# Fitting a nanobody to a PTS IIA component

How can one protein grip a surface that mixes acidic side chains with aromatic and aliphatic ones? Covering greasy groups releases water favorably, but burying a charge without a partner is costly. This is the challenge for a nanobody against the IIA component of a mannose/fructose/sorbose family phosphotransferase system (PTS) from Bacillota.

Target: MLGIVIAAHGNLSEGFRSAAQVIFGFTDNMECVNLNLGDDVEALGSKINAAVDHVDQGDGVIVMTDLQNASPYNQSLLVTNQMEKERQDEVYVLSGLNMPMVLETINHQIIGTPFQEVADLVSYQGKEGVNIWHHSMNMADSYNDEIDF

Starting nanobody: QVQLVESGGGLVQAGGSLRLSCAASGFTFRRYVTAWFRRAPGKEREFVAAIGNTGDRPYYTDSVKGRFTISRDHAKNTVSLQMNSLRPEDTAVYYCARGGRYILVALQEQYAYWGQGTRVTVSA

Co-folded model of the target and the binder:
């Protein structure tokens, strides 16, 4: 089973897991890592490494982080670079996490998508899930559809 | 009322091709996950392919990847499954199903609406 780690500021990682559980009804093989106010950044790297080890079942690990070049992202890179070469190939680190990326990763986990394909597919869906609406736009496609709550 | 109707099943020799179609009434496919499942004789229904709510994102079970192509025609409100390089193990009743906007695409329990199925037989 694909391993999933979310490493982010504050309680954001647990917020993403909670939202995925509301939308999909469950999550599996997913670890959350937080960087809170006053936390030690070197201890963050140890937490990320422990989370990766915990979810690693031999099918690879996707590490999703909130901000490129912030501590969760940078510590994930440092931890991965310290791994043996064979293990480094089985870890992807993504930044700019959004809800479409979390949901897409879980879908590929359940389908069993080949690990080497998952990161690009998840990144693409994260971008595709971003849209702009303003009332001045053409309403034929975005407004006339039934709204579902 | 949501209705799904499958068509395009039949008998074909191994290595051949078939195209299945699913027509919907009572809803649009544009914002919903739509999938094909299949049931071989004496087996449980299994996931084949799905198409997502945006960008026509396809998902495939591993055994059909590279051979099957799911597509959506928004103007006709249809979803299709192009099946190439067919094998005897592809013999099944194929079902069209519609889920929500964000679901686990491989889990049949997350699909609320089902067609009656179309039979595909692949002879050796």
């Amino acid at each position: 089973m694909l391993g999933i780690v979310i490493a982010a500021h504050g309680n954001l990682s647990e917020g993403f897991r909670s939202a995925a559980q509301v939308i999909f009804g469950f999550t599996d093989n997913m670890e959350c890592v937080n960087l809170n106010l006053g936390d030690d950044v070197e201890a963050l790297g140890s937490k990320i490494n422990a989370a990766v080890d915990h979810v690693d079942q031999g099918d690879g690990v996707i590490v999703m982080t909130d901000l490129q070049n912030a501590s969760p992202y940078n510590q994930s890179l440092l931890v991965t670079n310290q791994m043996e070469k064979e293990r480094q190939d089985e870890v992807y680190v993504l930044s700019g996490l959004n809800m479409p990326m979390v949901l897409e990763t879980i879908n590929h986990q359940i389908i069993g998508t080949p690990f080497q394909e998952v990161a690009d597919l998840v990144s693409y869906q994260g971008k595709e899930g971003v849209n702009i609406w303003h009332h001045s736009m053409n309403m034929a496609d975005s407004y006339n559809d039934e709204i579902d709550f | 009322q949501v209705q799904l109707v499958e068509s395009g099943g039949g008998l074909v020799q191994a290595g051949g091709s078939l195209r299945l179609s699913c027509a919907a009434s009572g809803f649009t496919f544009r914002r919903y996950v739509t999938a094909w499942f299949r049931r071989a004789p004496g087996k449980e229904r299994e996931f084949v392919a799905a198409i997502g709510n945006t960008g026509d994102r396809p998902y495939y079970t591993d055994s059909v990847k590279g051979r099957f192509t799911i597509s959506r025609d928004h103007a006709k409100n249809t979803v299709s499954l192009q099946m190439n390089s067919l094998r005897p193990e592809d013999t099944a009743v194929y079902y069209c199903a519609r889920g929500g906007r964000y679901i686990l695409v491989a889990l049949q329990e997350q699909y609320a609406y089902w067609g009656q199925g179309t039979r595909v037989t692949v002879s050796a």

All structures here are computed models, and all binding outcomes are predicted from them rather than measured. Numbering is sequential along each chain, not by an antibody scheme. Every edit is in the binder, and each mutant is compared with its parent, the best design so far.

## L104A

Problem. L104, in the CDR3 loop, rests against target F24, F26, I106 and N107. Could L104A boost affinity?

Solution. Yes, the prediction is stronger binding, and this mutant becomes the parent. Alanine keeps only the contacts with target F24 and F26. A methyl group may fit beside these rings more easily than leucine does.

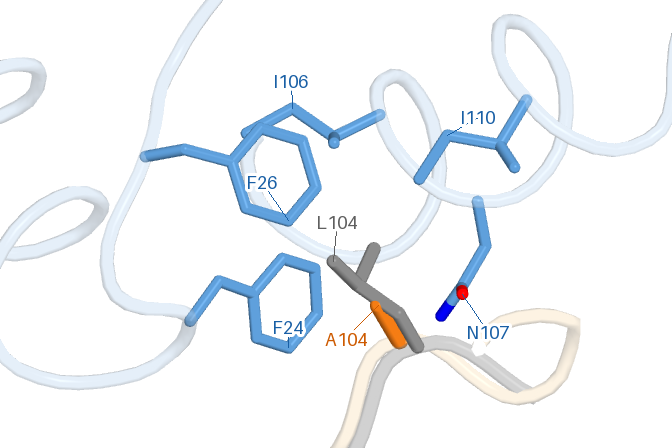
L104A, with the old side chain gray, the new one orange, and target F24, F26, I106 and N107 blue. Throughout, dashed lines are the polar contacts of just the one model drawn; the text goes by what most predictions agree on, which may be fewer bonds.

## R57F/Y59F/Y102V

Problem. In CDR2, R57 forms a salt bridge with target E104 and touches L121, while Y59 hydrogen-bonds to target E104 and lies against H108 and I111. CDR3's Y102 touches target L103. Should I expect R57F/Y59F/Y102V to boost binding?

Solution. No, expect a steep decline; the parent stays. The mutant has no reliable modelled placement. Removing polar partners of target E104 may be responsible, but the edits cannot be separated.

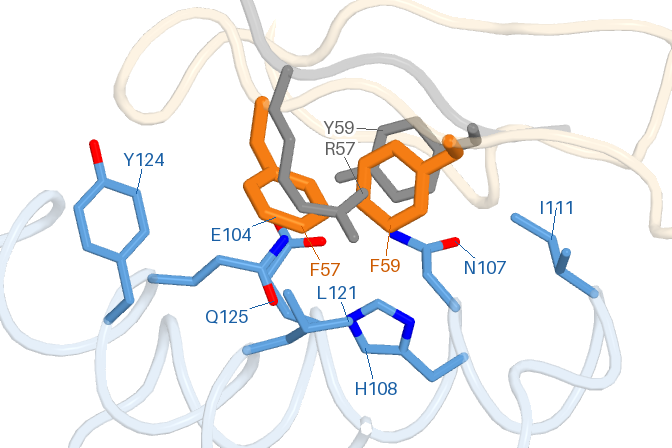
Y59F and R57F near target E104, H108, I111 and L121.

## R31Y/R57I/V105T

Problem. R31 in CDR1 pairs with target D145 and touches Y143, and R57 pairs with target E104. The backbone of CDR3's V105 hydrogen-bonds to target N107. Say what R31Y/R57I/V105T does to the interaction.

Solution. It greatly loosens the predicted interaction and is dropped. No trustworthy arrangement emerges. Losing arginines that face acids is a plausible cause, though V105T could also contribute.

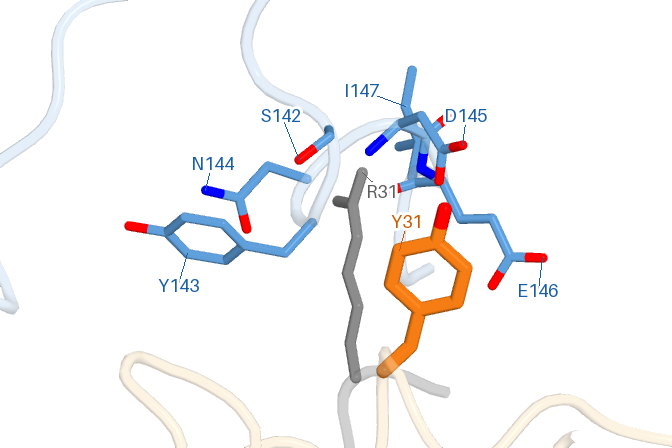
R31Y, laid onto the parent's pose, near target Y143, D145 and E146.

## G52R

Problem. G52 in CDR2 makes no lasting target contact. Would G52R bind better or worse than the parent?

Solution. Better, by prediction, so G52R is carried forward. R52 forms a salt bridge with target E104, and the binder shifts. Its D56 gains hydrogen bonds to target Y124 and Q125, its R57 pairs with target E117, and its R31 loses the bridge to target D145. Better charge pairing along CDR2 probably outweighs that loss.

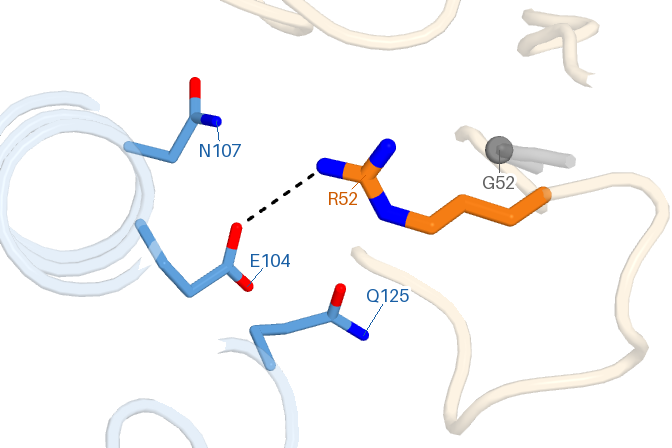
G52R near target E104, N107 and Q125.

## T28V/D56L/Q110V

Problem. T28 in CDR1 touches target F149, and D56 hydrogen-bonds to target Y124 and Q125. CDR3's Q110 hydrogen-bonds to the backbone of target F24. Could T28V/D56L/Q110V boost affinity?

Solution. No, predicted binding falls sharply, and the parent stands. The modelled placement is too uncertain to read. Each edit removes side-chain hydrogen-bonding ability, which may matter, but none can be singled out.

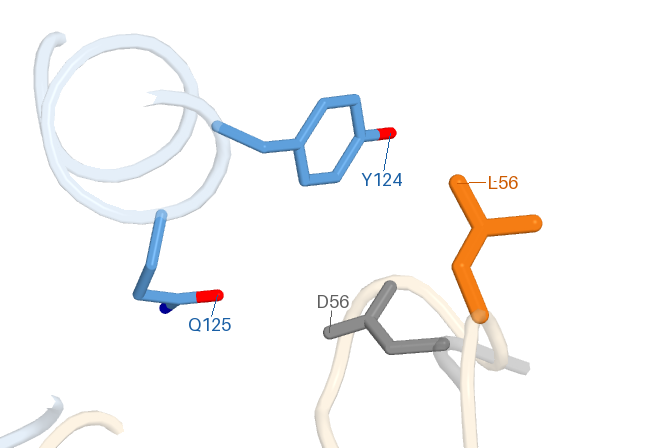
D56L beside target Y124 and Q125.

## L107V

Problem. L107 in CDR3 leans on target F26. Should I expect L107V to boost binding?

Solution. No, expect little change; the parent keeps leucine. Valine still reaches target F26, suggesting that either aliphatic side chain suffices.

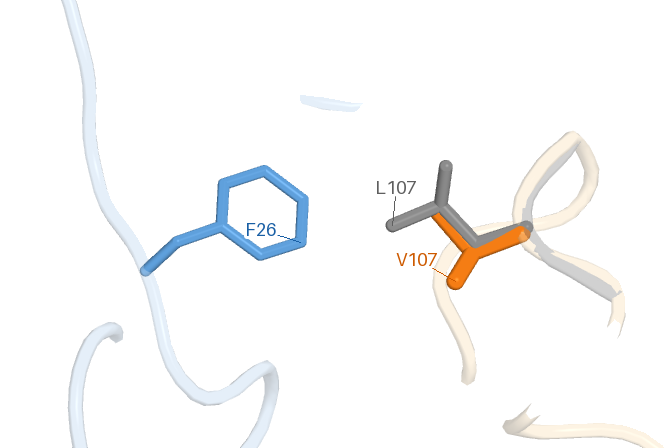
L107V beside target F26.

## R30H

Problem. R30 in CDR1 only grazes target D148. Say what R30H does to the interaction.

Solution. Nothing notable; the predicted interaction holds, and the edit is not kept. H30 meets target Y143 as the binder moves. Binder F29 now touches target E146, and the backbones of binder R101 and Y102 hydrogen-bond to target D148. These added contacts bring no evident benefit.

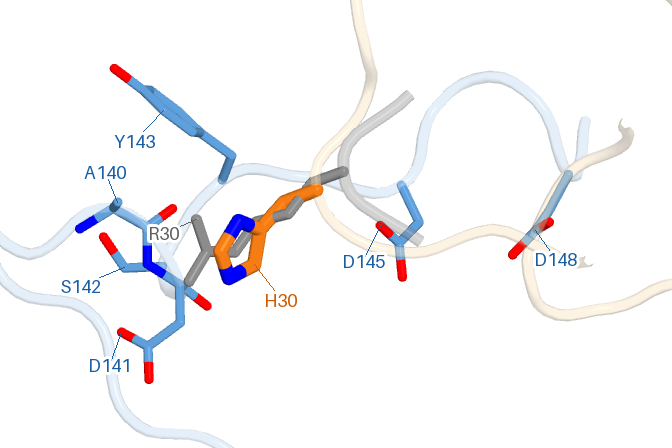
R30H near target D141, Y143, D145 and D148.

## A104L

Problem. A104 sits against target F24 and F26. Would A104L, restoring the starting residue, bind better or worse than the parent?

Solution. Worse, in the model, so alanine stays. Leucine again reaches target I106 and N107, but the binder shifts. Despite new contacts with target Y124 and I111, binder D56 loses its hydrogen bond to target Q125, R57 its bridge to target E117, and Y102 its contact with target P100. Bulk here seems to disturb the fit elsewhere.

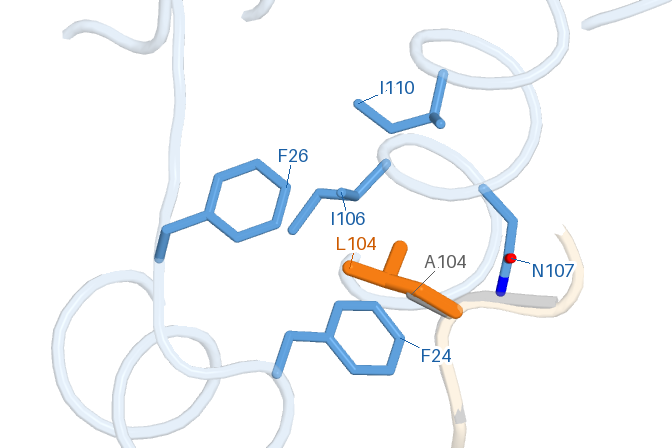
A104L among target F24, F26, I106 and N107.

## V33I/T54R/D56G

Problem. V33 in CDR1 and T54 in CDR2 lack stable target contacts. D56 hydrogen-bonds to target Y124 and Q125 and lies near the acidic E128. Could V33I/T54R/D56G boost affinity?

Solution. Yes, a large boost is predicted, and all three edits enter the parent. I33 and R54 find no steady partner, and G56 merely brushes target Y124 and Q125. However, binder R31 now pairs with target E128, and binder R52 rests on target Q125. Removing an acid and adding a base may suit this acidic surface, although no edit's share is isolated.

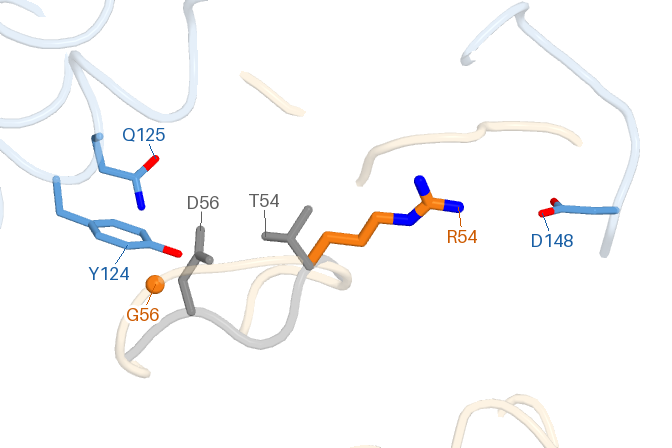
D56G and T54R with target Y124, Q125 and D148.

## G56A

Problem. G56 lightly touches target Y124 and Q125. Should I expect G56A to boost binding?

Solution. No, expect a decline; glycine stays. Alanine presses against target Y124, so lost contact is not the explanation. The loop may need glycine's backbone freedom or small size.

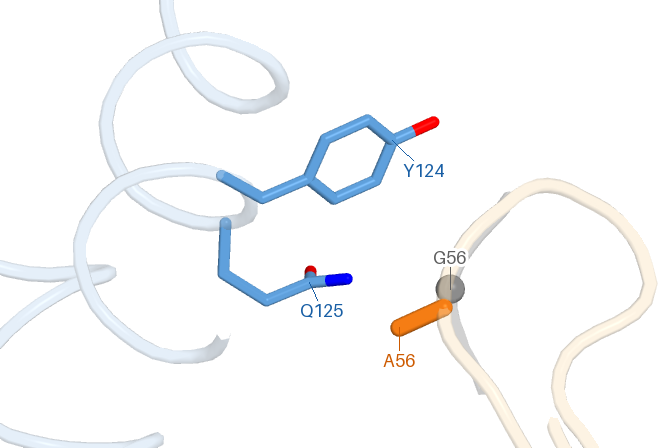
G56A beside target Y124 and Q125.

## Y32F/R101K/I103D

Problem. Y32 in CDR1 has no regular target partner. In CDR3, R101 hydrogen-bonds to the backbone of target E128, and I103 uses its own backbone to bond with target N107. Say what Y32F/R101K/I103D does to the interaction.

Solution. The computed interaction is far looser, so the parent remains. No dependable complex emerges. Aspartate near target F24 and L103 may be costly to strip of water, but the other edits could share the blame.

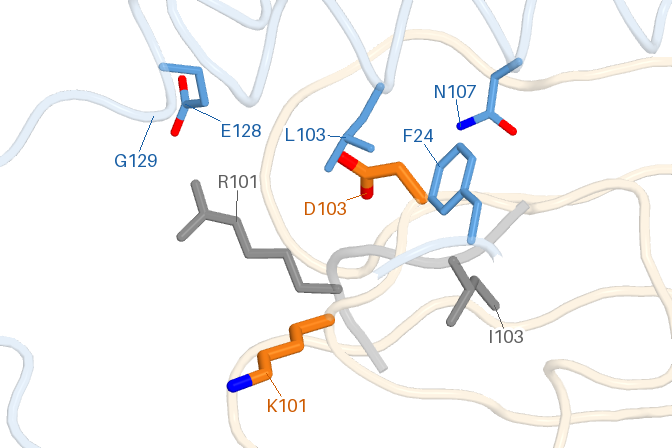
I103D and R101K, laid onto the parent's pose, near target F24, L103, N107 and E128.

## G55L/A106H/L107F

Problem. G55 in CDR2 skims target Y124 and Q125. In CDR3, A106 grazes target I110 and I111, and L107 rests on target F26. Would G55L/A106H/L107F bind better or worse than the parent?

Solution. Far worse, by prediction, and the mutant is discarded. L55 meets target Y124 and H106 meets target F26 and I110, while F107 leaves target F26 and scarcely reaches F24. Other binder residues gain contacts with target I111. The contacts do not readily explain so large a drop; the combined bulk may hinder seating.

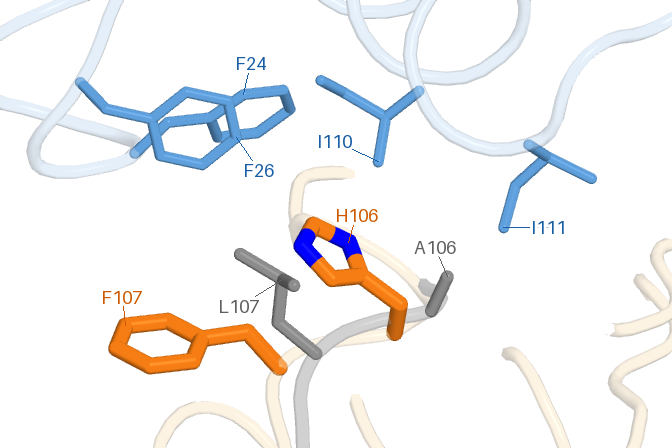
A106H and L107F near target F24, F26, I110 and I111.

## R101P

Problem. R101 donates a hydrogen bond to the backbone of target E128. Could R101P boost affinity?

Solution. No, it is predicted to reduce binding, so arginine stays. Proline makes no consistent target contact. The lost bond is a likely cause, and proline may also constrain CDR3.

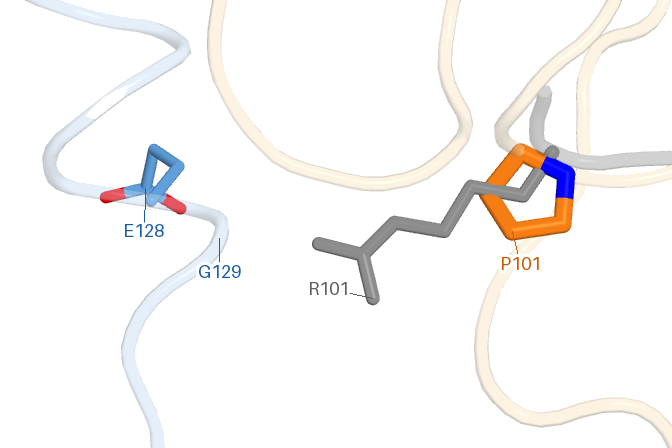
R101P near target E128 and G129.

## T28D

Problem. In this parent, T28 lies against I147 in the target's tail. Should I expect T28D to boost binding?

Solution. No, expect a large decline; threonine stays. D28 has no stable contact, and the binder shifts. Framework F47 and K65 engage target I111 and E117, but binder R31 and Y102 lose target E128 and P100, respectively. The acidic tail plausibly repels the new carboxylate.

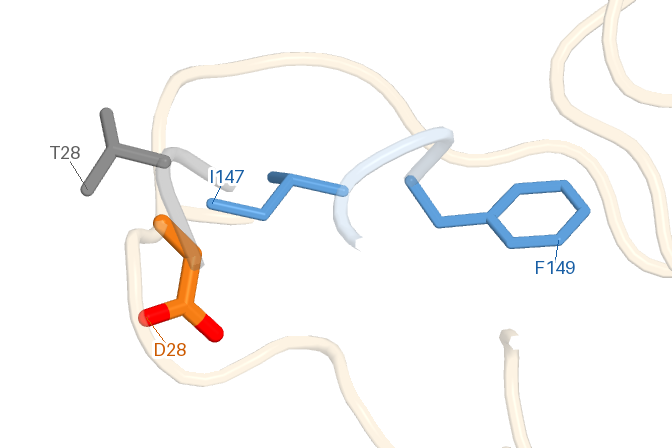
T28D near target I147 and F149.

## R30S

Problem. R30 now rests on target Y143 and hydrogen-bonds to its backbone. Say what R30S does to the interaction.

Solution. Predicted binding stays about level, and the parent is retained. Serine only brushes target I147. Since histidine is also tolerated, this position probably contributes little.

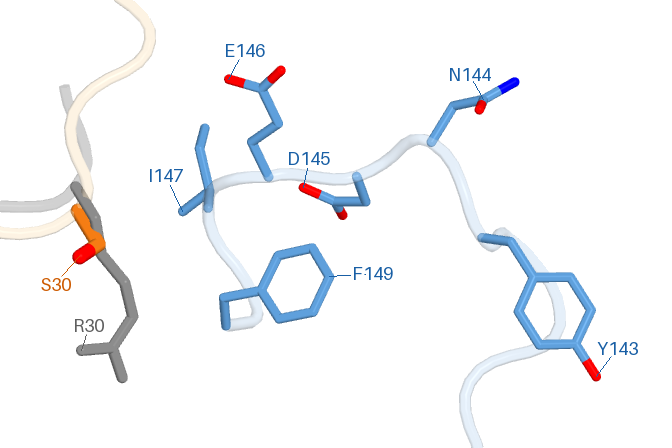
R30S near target Y143, D145 and I147.

## What this target wants from a binder

The best design carries V33I/G52R/T54R/D56G/L104A. Its interface is modelled confidently, and its predicted binding is far better than the starting design's.

Final nanobody: QVQLVESGGGLVQAGGSLRLSCAASGFTFRRYITAWFRRAPGKEREFVAAIRNRGGRPYYTDSVKGRFTISRDHAKNTVSLQMNSLRPEDTAVYYCARGGRYIAVALQEQYAYWGQGTRVTVSA

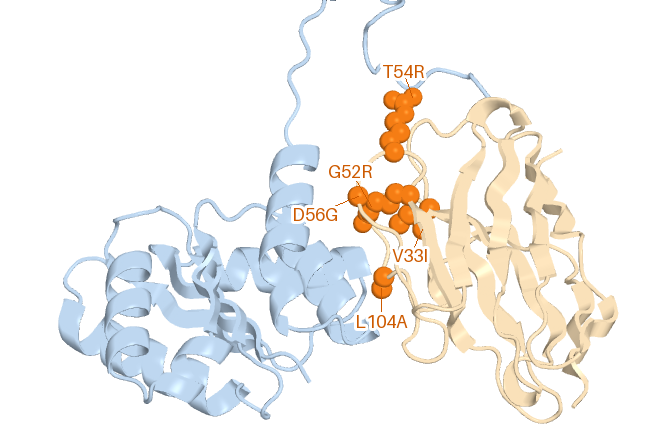
The final complex, with the target pale blue, the binder pale orange, and side chains that differ from the start as orange spheres.

The predictions favor arginines facing the target's acids: binder R31, R52 and R57 pair with target E128, E104 and E117, respectively. Binder Y59 also hydrogen-bonds to target E104, and binder R101 and Q110 to the target's backbone.

On the hydrophobic patch, they favor alanine at binder position 104 against target F24 and F26, with leucine or valine at 107. Binder Y102 covers target P100 and L103, while the backbones of binder I103 and V105 hold target N107. Glycine is preferred to alanine at binder position 56, and position 30 is permissive.

They argue against aspartate at binder position 28, proline at 101 and leucine at 104. Removing several polar contacts together, or enlarging positions 55, 106 and 107 at once, also fares poorly. Added contacts alone do not ensure stronger predicted binding.